The target was an avidin family protein from Gammaproteobacteria. Its site combined a patch of β-strands with neighbouring, largely polar loops, and the binder was an antibody Fv, numbered sequentially along each chain.

Target sequence: MLATLREAVMQELIGEWVNQNGSHLRIESVDAAGEVRGTFQSAKGRAAQDRSYPVLGVANAEVVSFAVNFTDDDANLHSISTFSGRLDGATLHTLWVLARQYEDAERTKPTQPWNAFLVNADRFTKVG

Starting Fv: VH: QVQLVQSGAEVKKPGASVKVSCKAFGYTFTYFHIHWVRQAPGQGLEWVGWINPYSGNTNYAQKFQGRVTMTRDTSISTAYMELSRLRSDDTAVYYCARDSYDGNELGIWGQGTMVTVSS VL: DIQMTQSPSSVSASVGDRVTIACRASESIIVSLNWYQQRPGKAPQLLIYAMSESHSGVPSRFSGSGSGTDFTLTINSLQPEDFATYYCQQYMDSPQTFGGGTKLEIK

All structures and outcomes were computed, and none was measured in an experiment.

After heavy-chain H33→Y, the binder was predicted to bind more loosely. The histidine had lain against target N21 and K44 and hydrogen-bonded to the backbone of A43. Tyrosine may have been too long for this space, although the variant could not be placed reliably. The starting Fv remained the parent sequence, which changed only when a variant improved on it.

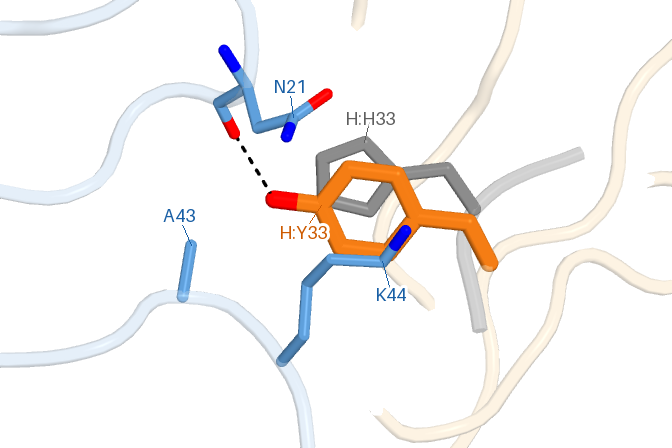
Heavy-chain H33→Y beside target N21, A43 and K44, with the old side chain gray, the new one orange and target residues blue. Only one of the repeated predictions is pictured each time, with dashes for its possible hydrogen bonds; the discussion ignores those that don't recur across predictions.

The modelled grip loosened in the variant combining heavy-chain Y54→P and D102→L with light-chain E53→D. Heavy-chain Y54 had rested on target Q49 and hydrogen-bonded to D50, a bond that a proline side chain cannot make. Heavy-chain D102 had touched target L98, while light-chain E53 had only grazed target V119. No dependable complex emerged, and no single swap could be blamed.

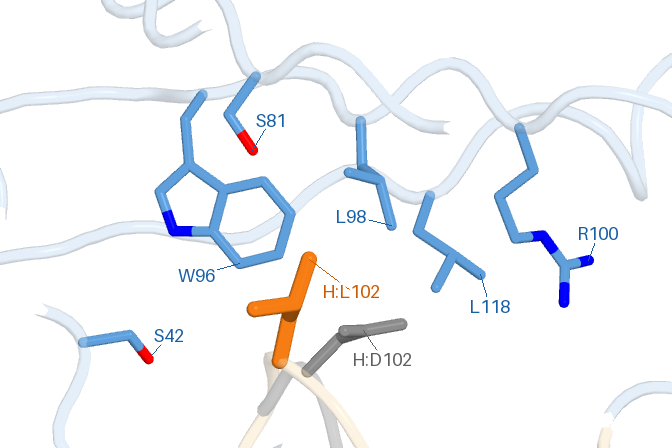
Heavy-chain D102→L with target W96, L98, R100 and L118.

For the light-chain S32→W variant, predicted affinity fell relative to the parent sequence. The serine had just reached target A121. The large indole probably lacked room there, but the modelled complex was too uncertain to show this.

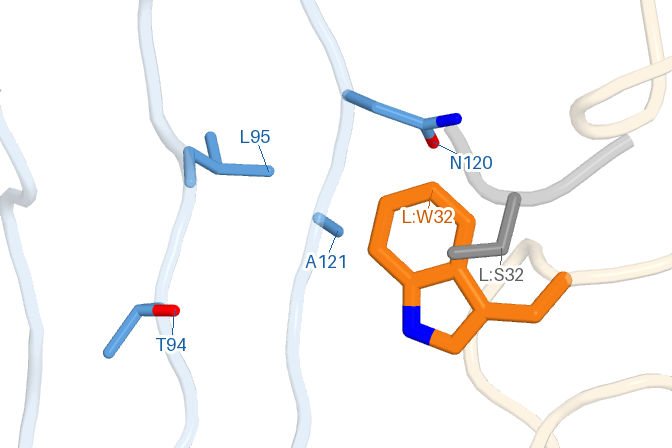
Light-chain S32→W with target T94, L95, N120 and A121.

Our model suggested that heavy-chain N104→Q with light-chain V31→K and Y91→N hindered recognition of the target. Heavy-chain N104 had hydrogen-bonded to target Q20 and N21, and light-chain Y91 to target N120, whereas light-chain V31 had merely brushed target L95 and A121. Disturbing these polar contacts was a plausible cause, but the variant had no reliable placement and the swaps were not separated.

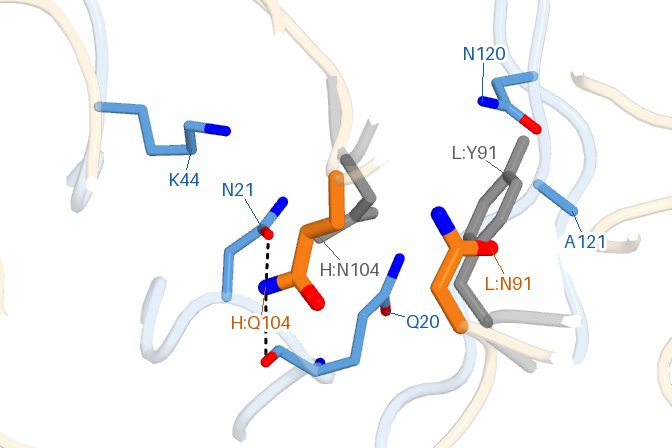
Heavy-chain N104→Q and light-chain Y91→N with target Q20, N21 and N120.

Computed binding of the heavy-chain W50→L variant showed a loss relative to the parent sequence. The tryptophan had lain against target N21, and the smaller leucine may have been a poor substitute for its broad, flat face. The new contacts could not be assigned with confidence.

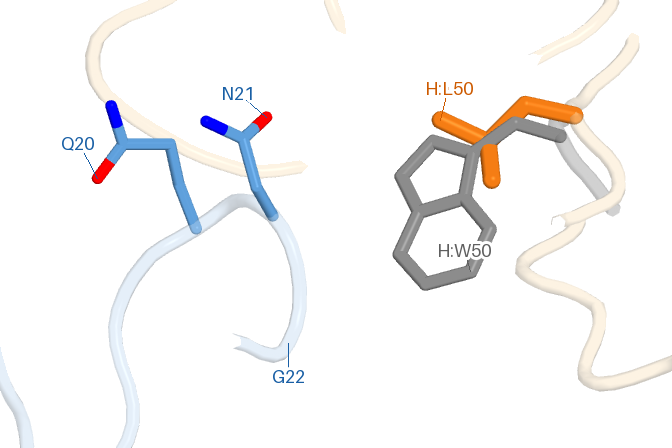
Heavy-chain W50→L with target Q20, N21 and G22.

After light-chain M92→L, the binder was expected to bind more tightly. Methionine had contacted target R123, whereas leucine met both A121 and R123. Light-chain I30 also gained contact with target A121, and light-chain V31 and S32 with target N120, the serine through a hydrogen bond. The branched side chain seemed to seat the light chain more closely on the strand, and the swap was carried forward.

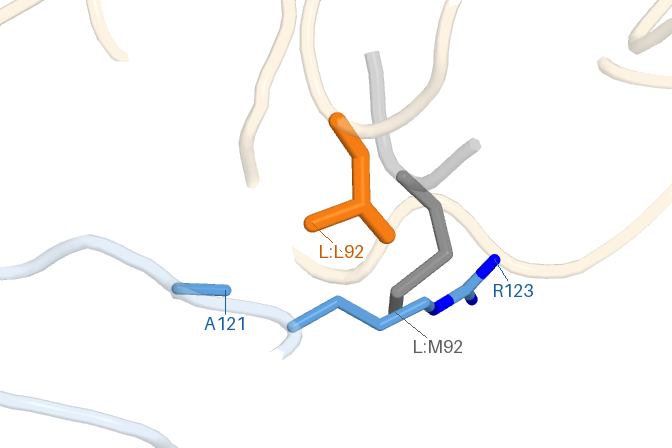
Light-chain M92→L with target A121 and R123.

The predicted grip of the heavy-chain H33→F variant neither tightened nor loosened. Phenylalanine gave up the hydrogen bond to the target A43 backbone but fitted against N21, A43 and K44. Packing may have offset the lost bond, which suggested that tyrosine's extra hydroxyl had been the earlier difficulty. Histidine was retained.

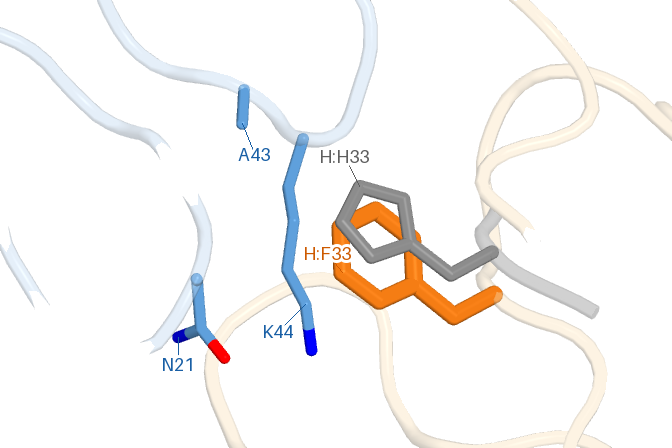
Heavy-chain H33→F with target N21, A43 and K44.

For the light-chain S32→A variant, computed affinity rose. The serine's hydrogen bond to target N120 disappeared, and alanine only skimmed target A121, so the contacts did not explain the gain. A small side chain with no hydroxyl to strip of water may have suited the position. This variant became the parent sequence.

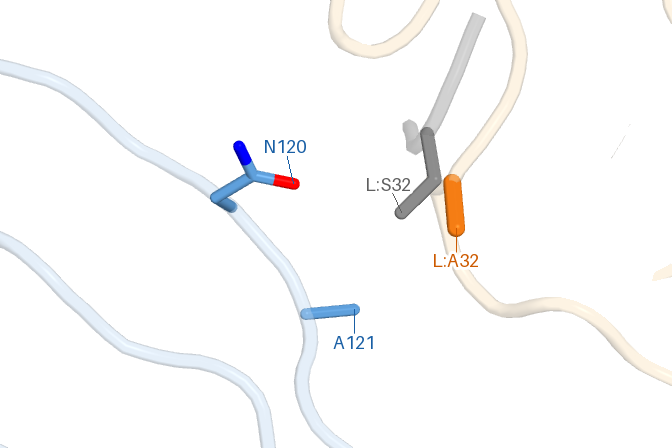
Light-chain S32→A with target N120 and A121.

Our model suggested that heavy-chain D102→Y left recognition essentially unchanged. Aspartate had touched target L98 and formed a salt bridge with R100. Tyrosine spread over target L98, R100, R107 and L118 and hydrogen-bonded to R107. Heavy-chain Y101 gained a bond to the target backbone while heavy-chain H33 lost one. These exchanges apparently balanced, and the swap was not kept.

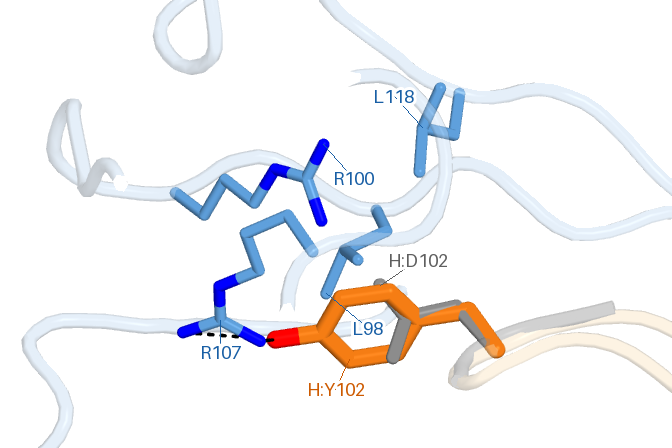
Heavy-chain D102→Y with target L98, R100, R107 and L118.

Modelled binding of the heavy-chain Y101→E variant showed a gain over the parent sequence. Tyrosine had lain along target G45 and R46, hydrogen-bonding to the latter. Glutamate kept the G45 contact, bonded to the R46 backbone and formed salt bridges with target R46 and R107, while light-chain Y49 came to rest on target L118. Charge pairing probably outweighed both the nearby negative charge of target D104 and the loss of the bond from heavy-chain H33 to target A43. The swap was carried forward.

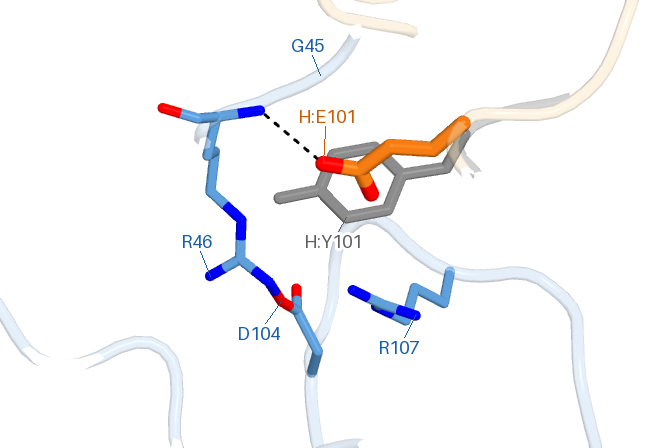
Heavy-chain Y101→E with target G45, R46, D104 and R107.

After heavy-chain F32→Y, the binder was predicted to bind far more loosely. Neither ring made lasting contact with the target, and the only other change was that heavy-chain E101 no longer lay close to target D104. The contacts did not account for the loss, and the parent sequence stood.

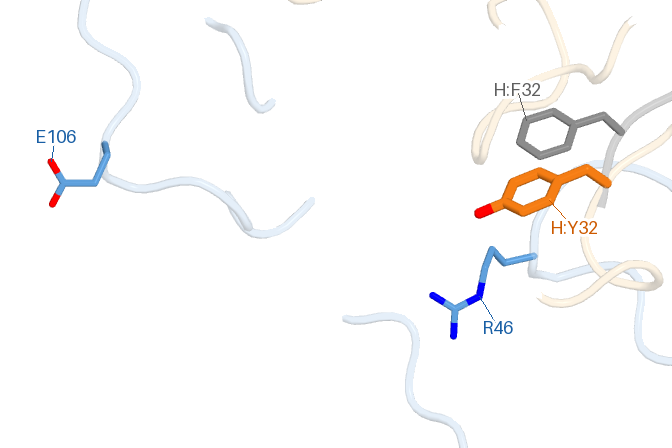
Heavy-chain F32→Y with target R46 and E106.

The computed grip of the heavy-chain G103→T variant stayed about the same. Threonine preserved the backbone hydrogen bond to target K44 and added packing against L118 and N120. Heavy-chain N104 gained a bond to target N120, but light-chain Y49 lost contact with target L118, perhaps cancelling the benefit. The variant was set aside.

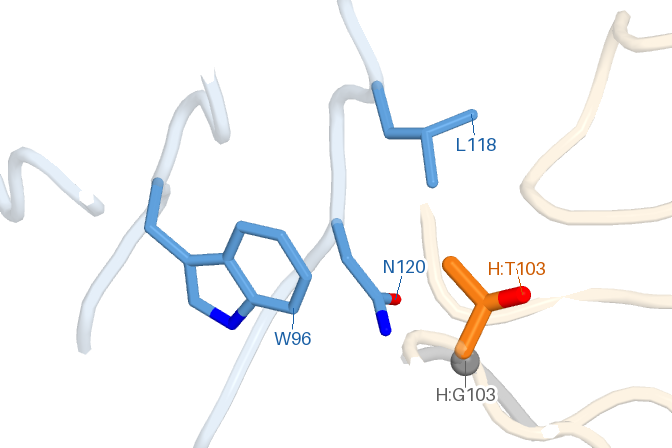
Heavy-chain G103→T with target W96, L118 and N120.

For the light-chain A32→Y variant, predicted affinity fell sharply. Where alanine had scarcely met target A121, tyrosine pressed against A121 and D122 and hydrogen-bonded to the backbones of T94 and D122. However, the Fv shifted, and despite gaining some contacts elsewhere it lost the salt bridge from heavy-chain D102 to target R100 and the contact of light-chain I30 with target A121. As with tryptophan, bulk seemed to disturb the fit, and alanine stayed.

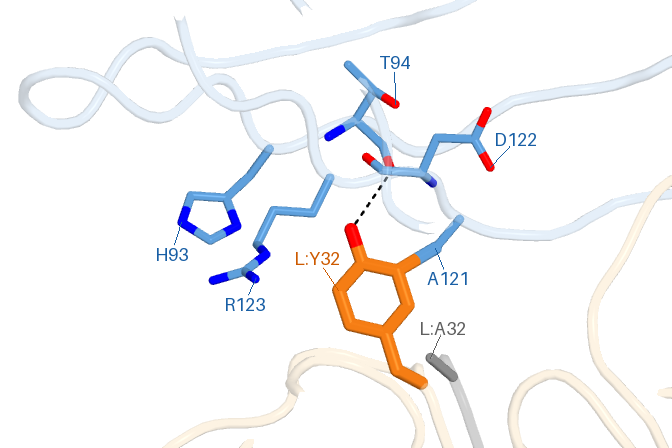
Light-chain A32→Y with target T94, A121 and D122.

Our model suggested that heavy-chain E101→L with light-chain Y49→W and L92→H greatly hindered recognition. The new leucine made none of glutamate's salt bridges and only grazed target K44 and G45. Light-chain H92 kept contact with target R123 but lost A121 and D122, while light-chain W49 met target L118 as tyrosine had. Both the lost charge pairs and the reduced packing may have contributed, and none of the swaps was kept.

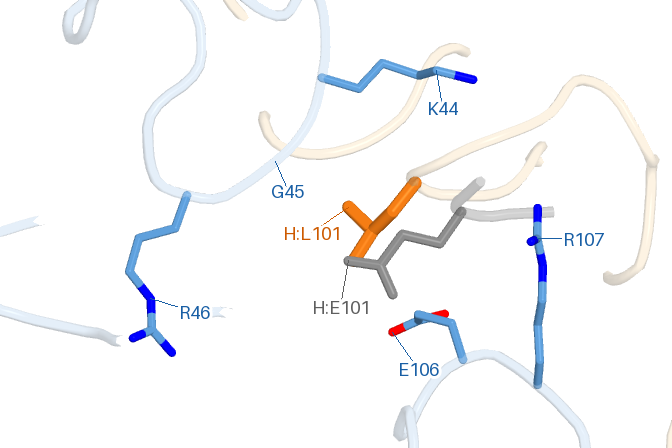
Heavy-chain E101→L with target K44, G45, R46 and R107.

For the variant combining heavy-chain F32→Y and G103→T with light-chain Y91→T, predicted binding showed a gain over the parent sequence. Light-chain T91 gave up tyrosine's hydrogen bond and packing with target N120 and bonded through its backbone to target Q20. Heavy-chain T103 now hydrogen-bonded to target N120, nestled against W96 and L118, and kept its backbone bond to K44. Heavy-chain Y32 still had no stable target contact.

Since F32→Y alone had been strongly unfavorable and G103→T alone neutral, the swaps may have depended on one another, with the smaller light-chain residue letting heavy-chain T103 take over at target N120. Y91→T was never tried alone, so credit could not be assigned. All three entered the parent sequence.

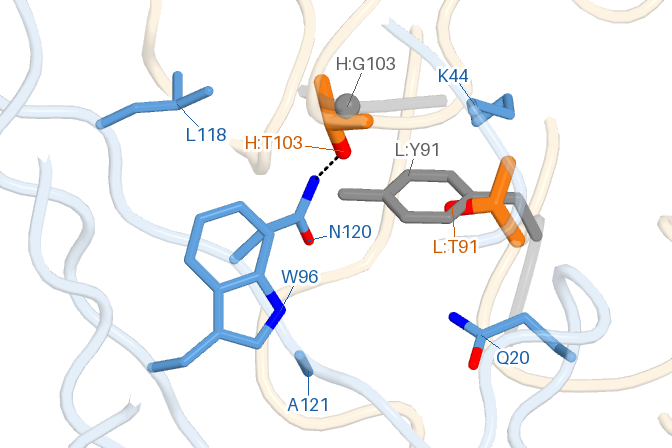
Heavy-chain G103→T and light-chain Y91→T with target Q20, K44, W96, L118 and N120.

After heavy-chain D102→Y in this new background, the binder was expected to bind as before. Aspartate and tyrosine both lay against target L98 and L118, so the larger ring found no additional partner. Aspartate was retained.

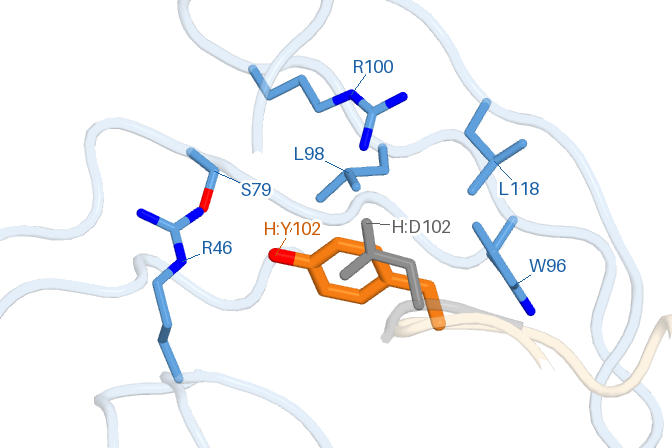
Heavy-chain D102→Y with target W96, L98, R100 and L118.

The modelled grip loosened in the variant carrying heavy-chain Y31→G with light-chain V31→I and S94→R. Glycine preserved the backbone hydrogen bond with target G45 but lost the ring's packing against G45 and R46. Light-chain I31 reached target L95 and V119 as well as N120, light-chain R94 made a new contact with target Q20, and heavy-chain H33 regained its bond to target A43. Losing the ring may have outweighed these additions, although no swap was isolated. The variant was dropped.

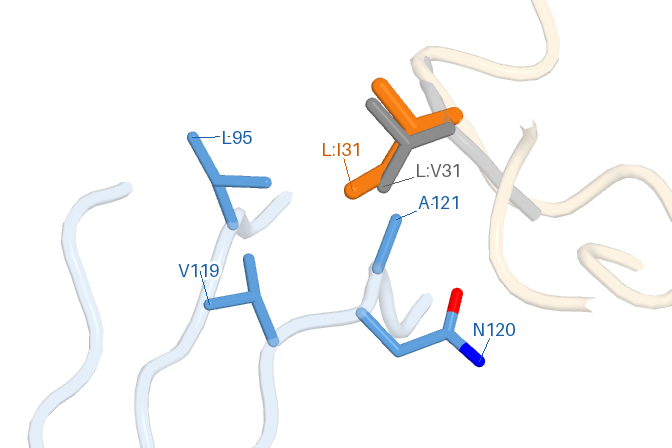
Light-chain V31→I with target L95, V119, N120 and A121.

The best design carried heavy-chain F32→Y, Y101→E and G103→T and light-chain S32→A, Y91→T and M92→L. Its interface was modelled with confidence, and its predicted binding was far better than that of the starting Fv.

Final Fv: VH: QVQLVQSGAEVKKPGASVKVSCKAFGYTFTYYHIHWVRQAPGQGLEWVGWINPYSGNTNYAQKFQGRVTMTRDTSISTAYMELSRLRSDDTAVYYCARDSEDTNELGIWGQGTMVTVSS VL: DIQMTQSPSSVSASVGDRVTIACRASESIIVALNWYQQRPGKAPQLLIYAMSESHSGVPSRFSGSGSGTDFTLTINSLQPEDFATYYCQQTLDSPQTFGGGTKLEIK

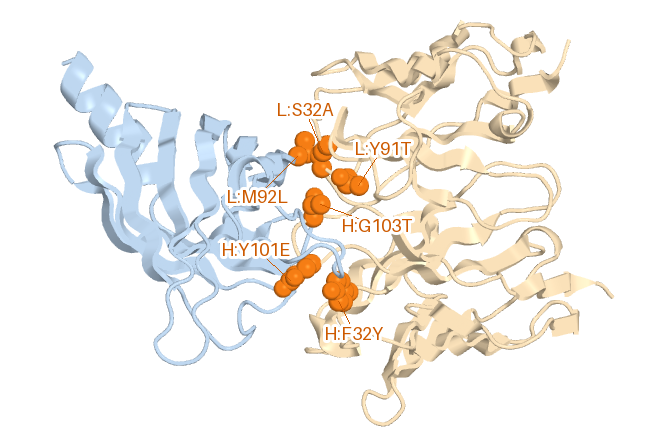
The whole final complex, with the target pale blue, the binder pale orange and side chains that differ from the start as orange spheres.

Overall, the predictions favored a heavy chain that met the target's basic loop with acidic side chains, pairing D99 with target K44 and E101 with target R46. Around these, they favored keeping the rings of heavy-chain Y31, H33, W50 and Y54 against the target loops, although the evidence for Y31 and Y54 came only from combined swaps. On the strands, they favored a branched hydrophobic residue at light-chain 92, against target A121 to R123, and a small nonpolar one at light-chain 32. Threonine at heavy-chain 103, against target W96, L118 and N120, was favored in company with light-chain T91 and heavy-chain Y32, while heavy-chain 102 accepted aspartate or tyrosine alike.

The predictions disfavored large aromatics at light-chain 32, tyrosine at heavy-chain 33, leucine at heavy-chain 50 and heavy-chain F32→Y on its own. Extra contacts did not by themselves improve predicted binding, particularly when existing ones were lost in exchange.